Q: What surface of the target does the binder cover?

A: The target is a DNA methyltransferase from Spirochaetia, possibly just one domain. The nanobody covers parts of its helices, its N-terminal stretch and a loop toward the C-terminus. All structures and binding effects here are computed, not measured.

Q: Here are the sequences, numbered sequentially rather than by an antibody scheme.

Target: MRLYLTMSEMKSDVLRIVSAIPEGQVTTYGSIARFLTISPRTVAYLLAGSGNEIPWHRVVSAGGWLNRDRKVGDRKQERKLKAEGITVIGQRVNLEDYGVDARNIQSGVVGGRIYNPESRKRK

Starting nanobody: EVQLVESGGGLVQTGDSLRLSCAASGSTSGINAMAWFRQAPGKQRELVARVFLPLFTGYADFAKVRFTISRDTAKQTVYLQMSSLRPEDTAVYYCAVVRLGQIYWGQGTQVTVSS

This is the structural model for those sequences.
């Protein structure tokens, strides 16, 4: 038996984590999934149903790969990441440079340092 | 391998507060989540509150205002502080922990709220 009894409970936690990802950083579906003990596909499903106010663009696939768009030439995720100062090369983000583990986002620690999202300042 | 012992339940009146405790013992390394569930007679067990370690808490809608989950990491103990109790909070309250992908349950503690 999992800790989540409903999709609504899972969605609430996923959206809280994603909303707390700092501007200019990314995490992965796998990182969120491991933290909440749910599958990466469940994370993806719940994010696909979220609104544009949720910074879904900050969630990438394993290895830093961007999501595939259904429309040819629609680079919405890439544009949003670049607008935040993130280097995107070949539909990929360097996770050593920009990645943060979900565990560290919610504990106020980003990249091994304490992060306070209320400060609006990075590191 | 993990043993869970709940305590703190009892009979109280509407408006009272109550603090439940759950002590984890045995093989406790690798616990990554702790939670409280409740089950009223004839109803399905429902989540009350959870914490993914170290501090990522979450609450059911009915509990968000009146209940607080917390823990003492030195004692491997999780608490549920319940305030402004109502008759509809009457249930058996179960502690749960997740360790290495397995969930472990306590035997439950009864909370009864009289009108």
């Amino acid at each position: 038996m999992r800790l989540y009894l409903t999709m609504s409970e899972m969605k609430s936690d996923v959206l809280r984590i994603v909303s707390a990802i700092p501007e200019g950083q990314v995490t992965t579906y796998g990182s969120i999934a491991r933290f909440l003990t749910i599958s990466p596909r469940t994370v993806a499903y719940l994010l696909a149903g979220s609104g544009n106010e949720i910074p879904w663009h900050r969630v990438v696939s394993a290895g830093g790969w961007l999501n595939r768009d259904r429309k040819v030439g629609d680079r919405k995720q890439e544009r949003k990441l670049k607008a935040e100062g993130i280097t995107v090369i070949g539909q990929r983000v360097n996770l050593e440079d920009y990645g943060v583990d979900a565990r560290n986002i919610q504990s106020g620690v980003v990249g091994g340092r304490i992060y306070n999202p209320e400060s609006r300042k990075r590191k | 391998e993990v043993q869970l012992v709940e305590s703190g339940g009892g009979l109280v009146q509407t408006g009272d507060s109550l603090r439940l405790s759950c002590a984890a013992s045995g093989s406790t390394s690798g616990i990554n989540a702790m939670a409280w569930f409740r089950q009223a007679p004839g109803k399905q067990r429902e989540l009350v509150a959870r914490v993914f370690l170290p501090l990522f808490t979450g609450y059911a809608d009915f509990a968000k205002v009146r209940f607080t989950i917390s823990r003492d990491t030195a004692k491997q103990t999780v608490y549920l502080q319940m305030s402004s109790l109502r008759p509809e909070d009457t249930a058996v309250y179960y502690c749960a922990v997740v360790r290495l992908g397995q969930i472990y349950w306590g035997q439950g503690t009864q909370v009864t709220v009289s009108s």

The first trial is L53M+G58K+I103M, in the binder's CDR2 and CDR3. How does it fare?

A: It ranks worse. Neither it nor the start has a reliable pose, so contacts cannot say why. The start remains the parent sequence, the best so far and the basis for further mutations.

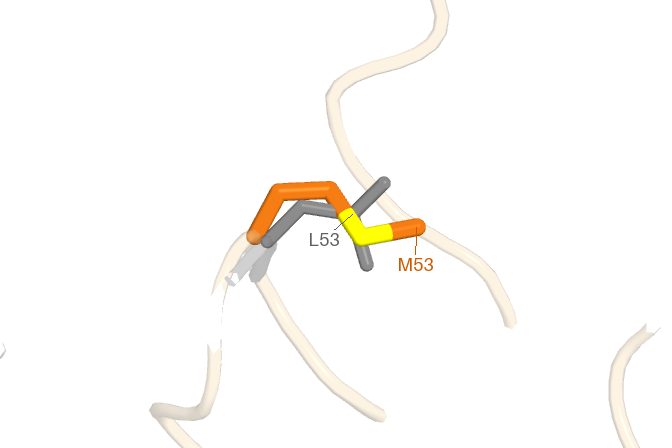
L53M, with no target residue near enough to draw; close-ups show old side chains in gray, new ones in orange and target residues in blue. The close-ups each come from a single predicted structure, whose polar contacts are dashed; the text counts only contacts that most of the models share.

Q: What about N32D+G58S+I103V?

A: It comes out ahead in the prediction and becomes the parent sequence. A pose emerges: CDR2's S58 hydrogen-bonds to target D13 and R16, CDR3's V103 rests against target R2, and CDR1's D32 grazes target T37. Serine's hydroxyl can donate and accept hydrogen bonds, which may suit that charged pair, but no mutation is isolated.

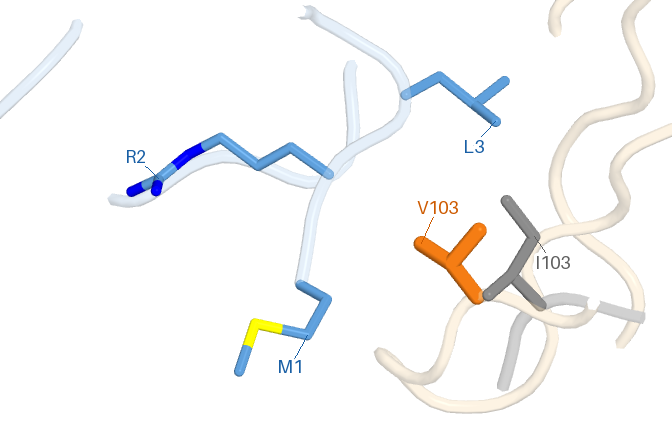
I103V with target M1, R2 and L3.

Q: And G30S+A35W, in CDR1?

A: Predicted affinity rises, and both carry forward. Alanine touched only target L3, whereas tryptophan spans L3 and Y4, plausibly burying more hydrophobic surface. Binder 30 gains a backbone hydrogen bond to target R103. The pose shifts too: binder F52 moves from target Y4 to D13, and binder D32 reaches target F35.

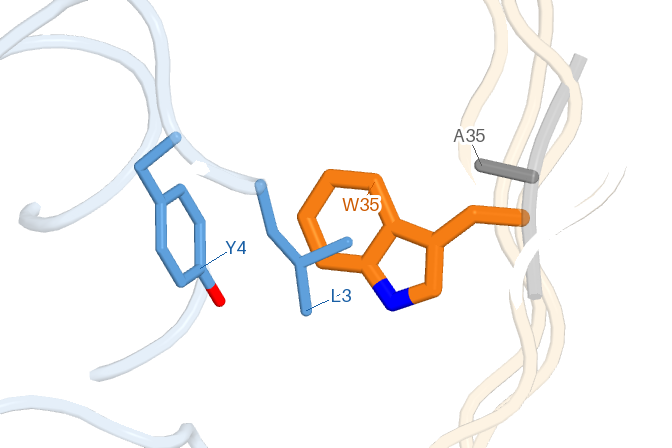
A35W with target L3 and Y4.

Q: What does F56Y+S58R do in CDR2?

A: It ranks about the same, so the parent sequence stays. Arginine trades serine's hydrogen bond to target R16 for one to S12 and a salt bridge with D13. Tyrosine keeps target R16 but exchanges D13 and I17 for Q106. Gains and losses may cancel.

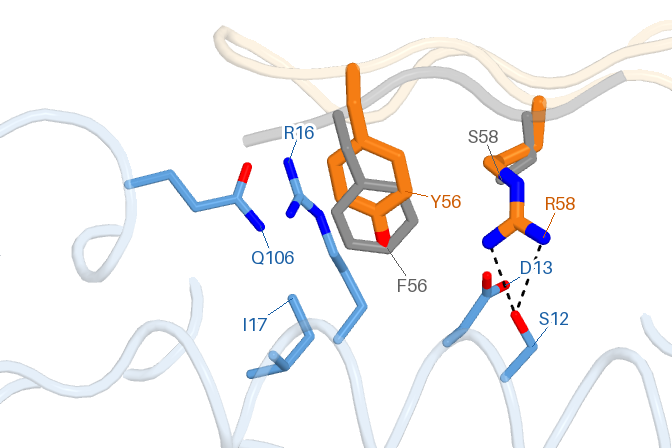
F56Y+S58R with target S12, D13, R16, I17 and Q106.

Q: How about D32N+L100F?

A: The pair is predicted to impair binding. Asparagine hydrogen-bonds to the backbone of target F35 but loses aspartate's salt bridge with target R103, suggesting the charge helps. In CDR3, leucine skimmed that arginine, while phenylalanine finds no lasting partner. The pose also moves.

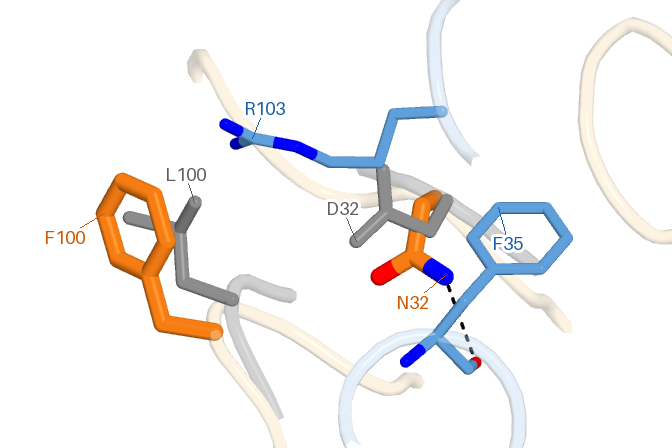
D32N+L100F with target F35 and R103.

Q: And D32E+A96Q?

A: It falls far behind in the prediction, with no dependable pose. Glutamate keeps the charge but may be too long for aspartate's place by target F35 and R103. Alternatively, glutamine may crowd CDR3, where alanine just reached target L3.

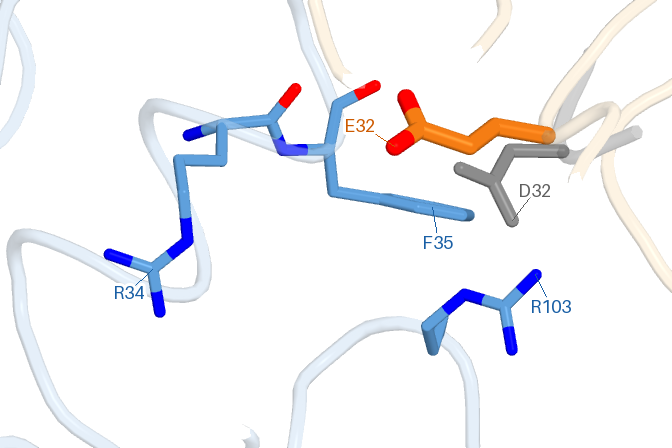
D32E laid onto the parent sequence's pose, with target R34, F35 and R103.

Q: What happens with W35A+S58G+L100D?

A: Predicted affinity drops sharply. Alanine hardly reaches target L3 and loses Y4, glycine gives up the hydrogen bond to target R16, and aspartate makes no stable contact. The pose shifts. Removing two likely anchors could explain it, though their shares are unknown.

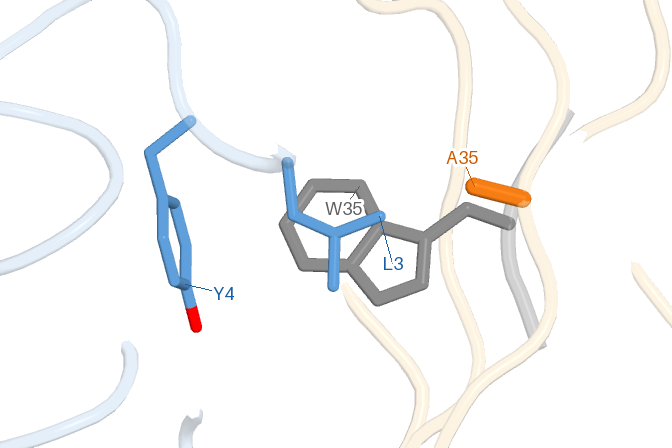
W35A with target L3 and Y4.

Q: And F52S+L53Y, in CDR2?

A: This ranks far worse, and the pose becomes uncertain. Phenylalanine lay against target D13, F35 and L36, a largely hydrophobic spot that serine probably cannot fill. Tyrosine also adds bulk where leucine only brushed target F35 and R103.

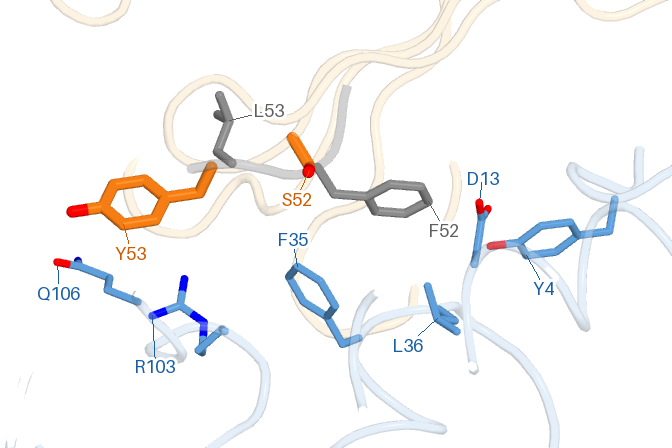
F52S+L53Y laid onto the parent sequence's pose, with target Y4, D13, F35, L36 and R103.

Q: What of L53V+P54I?

A: They are predicted to improve binding and join the parent sequence. Valine settles against target F35, and isoleucine adds target F35 and R103 to proline's contact with Q106. Better nonpolar cover of that ring may outweigh the losses, which include binder S30's backbone hydrogen bond.

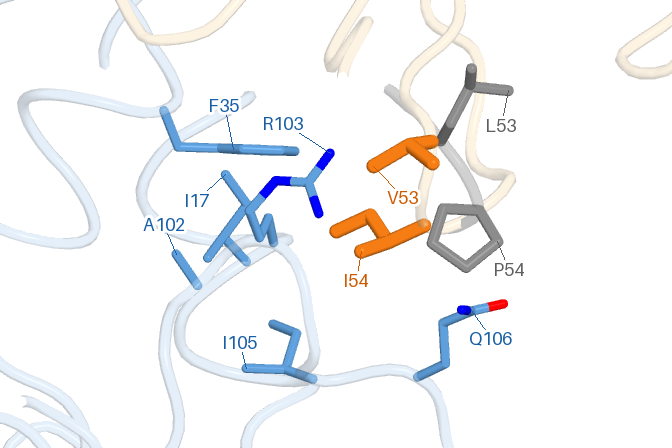
L53V+P54I with target F35, R103, I105 and Q106.

Q: How does A33I+G101S fare?

A: It comes out far behind in the prediction. CDR1's isoleucine reaches target F35 and L36, where alanine had no steady contact. CDR3's serine hydrogen-bonds to the backbone of target R34, which glycine only grazed. However, binder V53 and I54 both lose target F35, so the new bulk may displace better contacts.

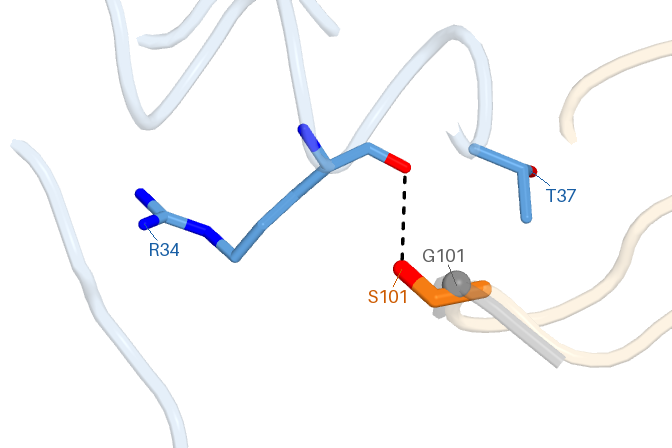
G101S with target R34 and T37.

Q: And R50H+F52V+V103M?

A: It ranks much worse, without a trustworthy pose. In the binder, R50 formed a salt bridge with target D13, F52 covered target F35 and L36, and V103 touched target L3. Mostly neutral histidine, smaller valine and longer methionine could each disturb that fit.

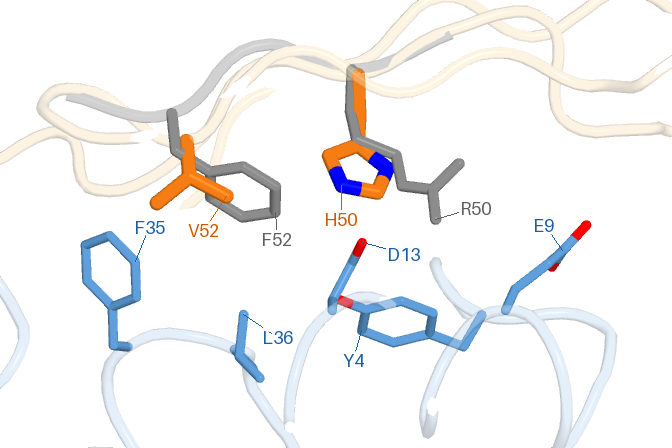
R50H+F52V laid onto the parent sequence's pose, with target Y4, D13, F35 and L36.

Q: What about S30F+W35I+F56W?

A: Predicted affinity falls steeply. The new phenylalanine leans on target R103, and the new tryptophan adds target A20 to R16 and I17. But isoleucine holds only target L3, leaving Y4 to binder R50. Losing the large ring at binder 35 may outweigh the added contacts.

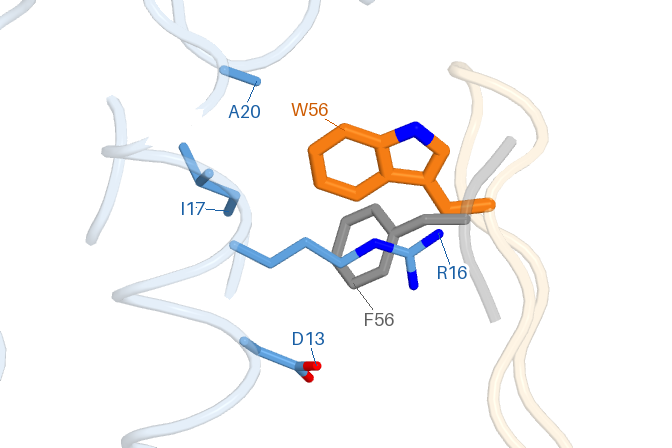
F56W with target D13, R16, I17 and A20.

Q: And T28N+F56I?

A: The ranking is essentially unchanged, and neither is kept. CDR1 position 28 has no steady contact either way. Isoleucine meets target R16 and I17 as phenylalanine did, so an aromatic ring seems unnecessary there.

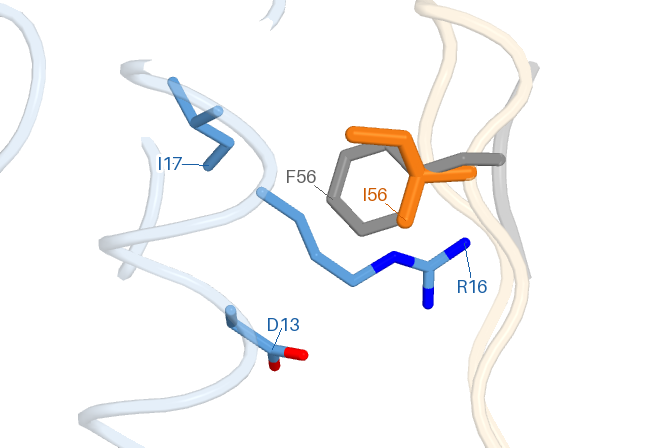
F56I with target D13, R16 and I17.

Q: What does A33I+F56I give?

A: It comes out behind in the prediction. Binder I33 gains target L36, but binder I56 loses target I17 and binder V98 loses target T37. Since F56I was tolerated alongside T28N, A33I is the likelier liability.

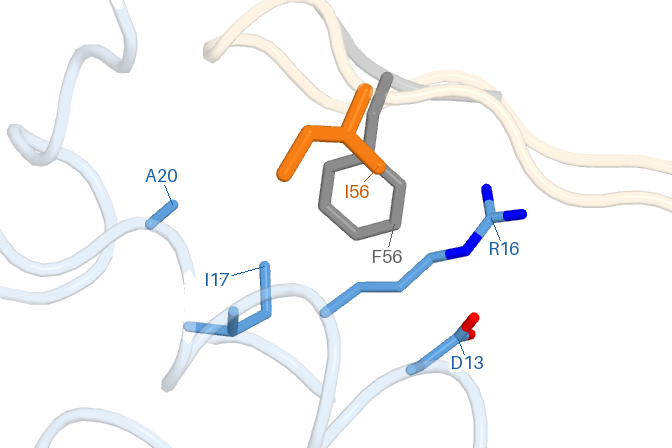
F56I with target D13, R16, I17 and A20.

Q: And S30T+I31R, in CDR1?

A: These are predicted to impair binding severely, leaving no clear pose. Both original residues lightly touched target R103. An arginine there could repel it, though threonine's part cannot be separated.

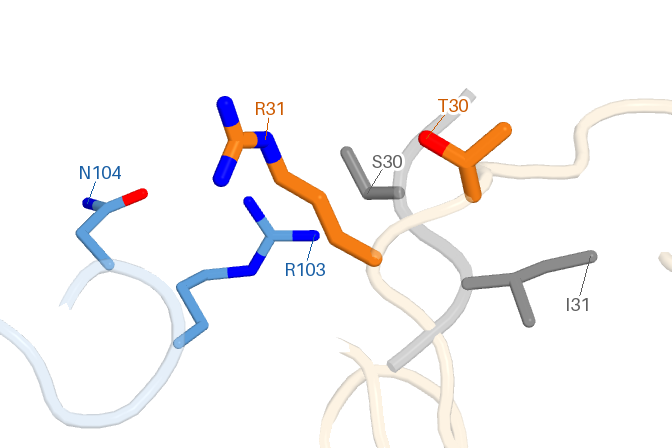
S30T+I31R laid onto the parent sequence's pose, with target R103 and N104.

Q: How about F56I+G101S?

A: This ranks better and becomes the parent sequence. Isoleucine retains target R16 and I17, while serine adds the hydrogen bond to target R34's backbone. That bond plausibly supplies the gain, given F56I's neutral showing with T28N. It also casts further suspicion on A33I, G101S's earlier partner.

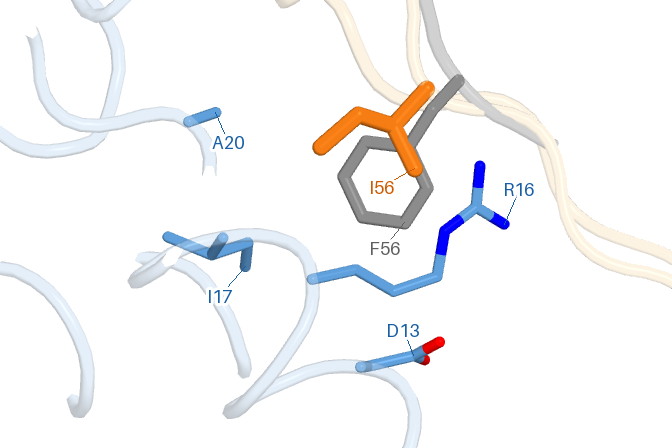
F56I with target D13, R16, I17 and A20.

Q: And S30R+W35Y+I54S?

A: Predicted affinity falls a long way. Arginine puts a positive charge beside target R103. Tyrosine keeps target L3 but hydrogen-bonds to Y4 instead of packing against it. Serine bonds to target I105's backbone, abandoning isoleucine's cover of F35 and R103. Binder S58 loses both hydrogen bonds too, so several causes are possible.

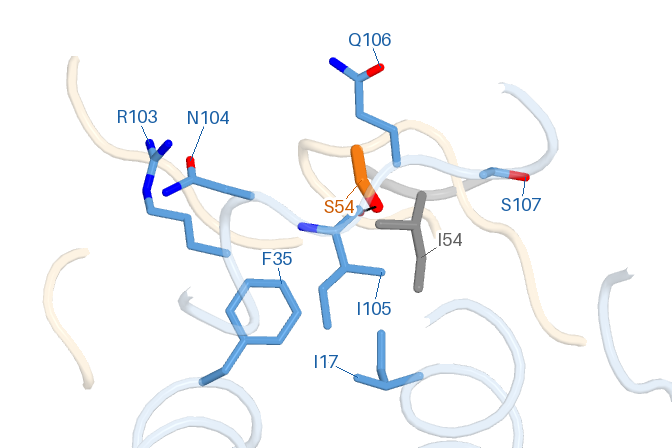
I54S with target F35, R103, I105 and Q106.

Q: What happens with D32V+F52H?

A: It ranks far worse, and no convincing pose remains. Valine cannot form aspartate's salt bridge with target R103, and histidine is more polar than the phenylalanine beside target F35 and L36. Either could be responsible.

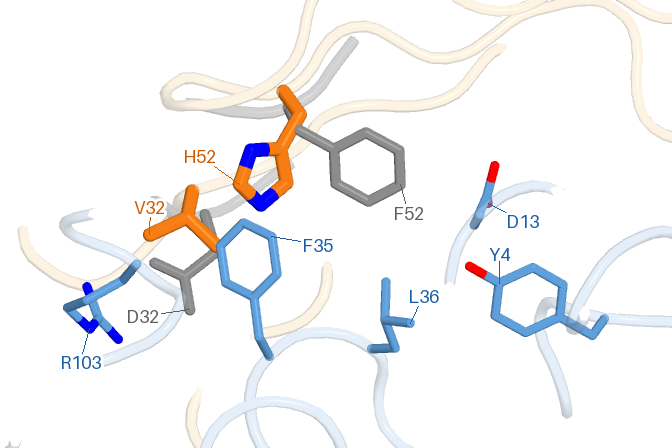
D32V+F52H laid onto the parent sequence's pose, with target D13, F35, L36 and R103.

Q: Which design is best overall?

A: The one from the F56I+G101S trial, carrying G30S+N32D+A35W+L53V+P54I+F56I+G58S+G101S+I103V. It ranks far better than the start and has a confidently predicted interface.

Final nanobody: EVQLVESGGGLVQTGDSLRLSCAASGSTSSIDAMWWFRQAPGKQRELVARVFVILITSYADFAKVRFTISRDTAKQTVYLQMSSLRPEDTAVYYCAVVRLSQVYWGQGTQVTVSS

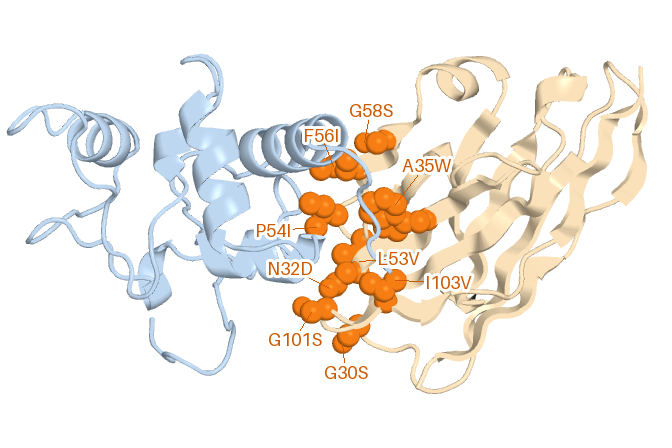
The final complex, with the target pale blue, the binder pale orange and side chains that differ from the start as orange spheres.

Q: So what does this target want from a binder?

A: The predictions favor hydrophobic cover in three places. Binder W35 spans target L3 and Y4, with binder V103 and framework F37 and W105 also on L3. Binder F52, V53 and I54 gather around target F35. Binder 56 supplies a nonpolar side chain for target R16 and I17.

Around these, they favor matched polar partners: binder D32 for target R103, binder R50 for target D13, binder S58 for target D13 and R16, and binder S101 for target R34's backbone.

They disfavor positive charge at binder 30 or 31, isoleucine at 33, smaller residues at 35, and replacing D32 or F52. Every trial combines mutations, so these preferences are inferences, and extra contacts alone do not guarantee better predicted binding.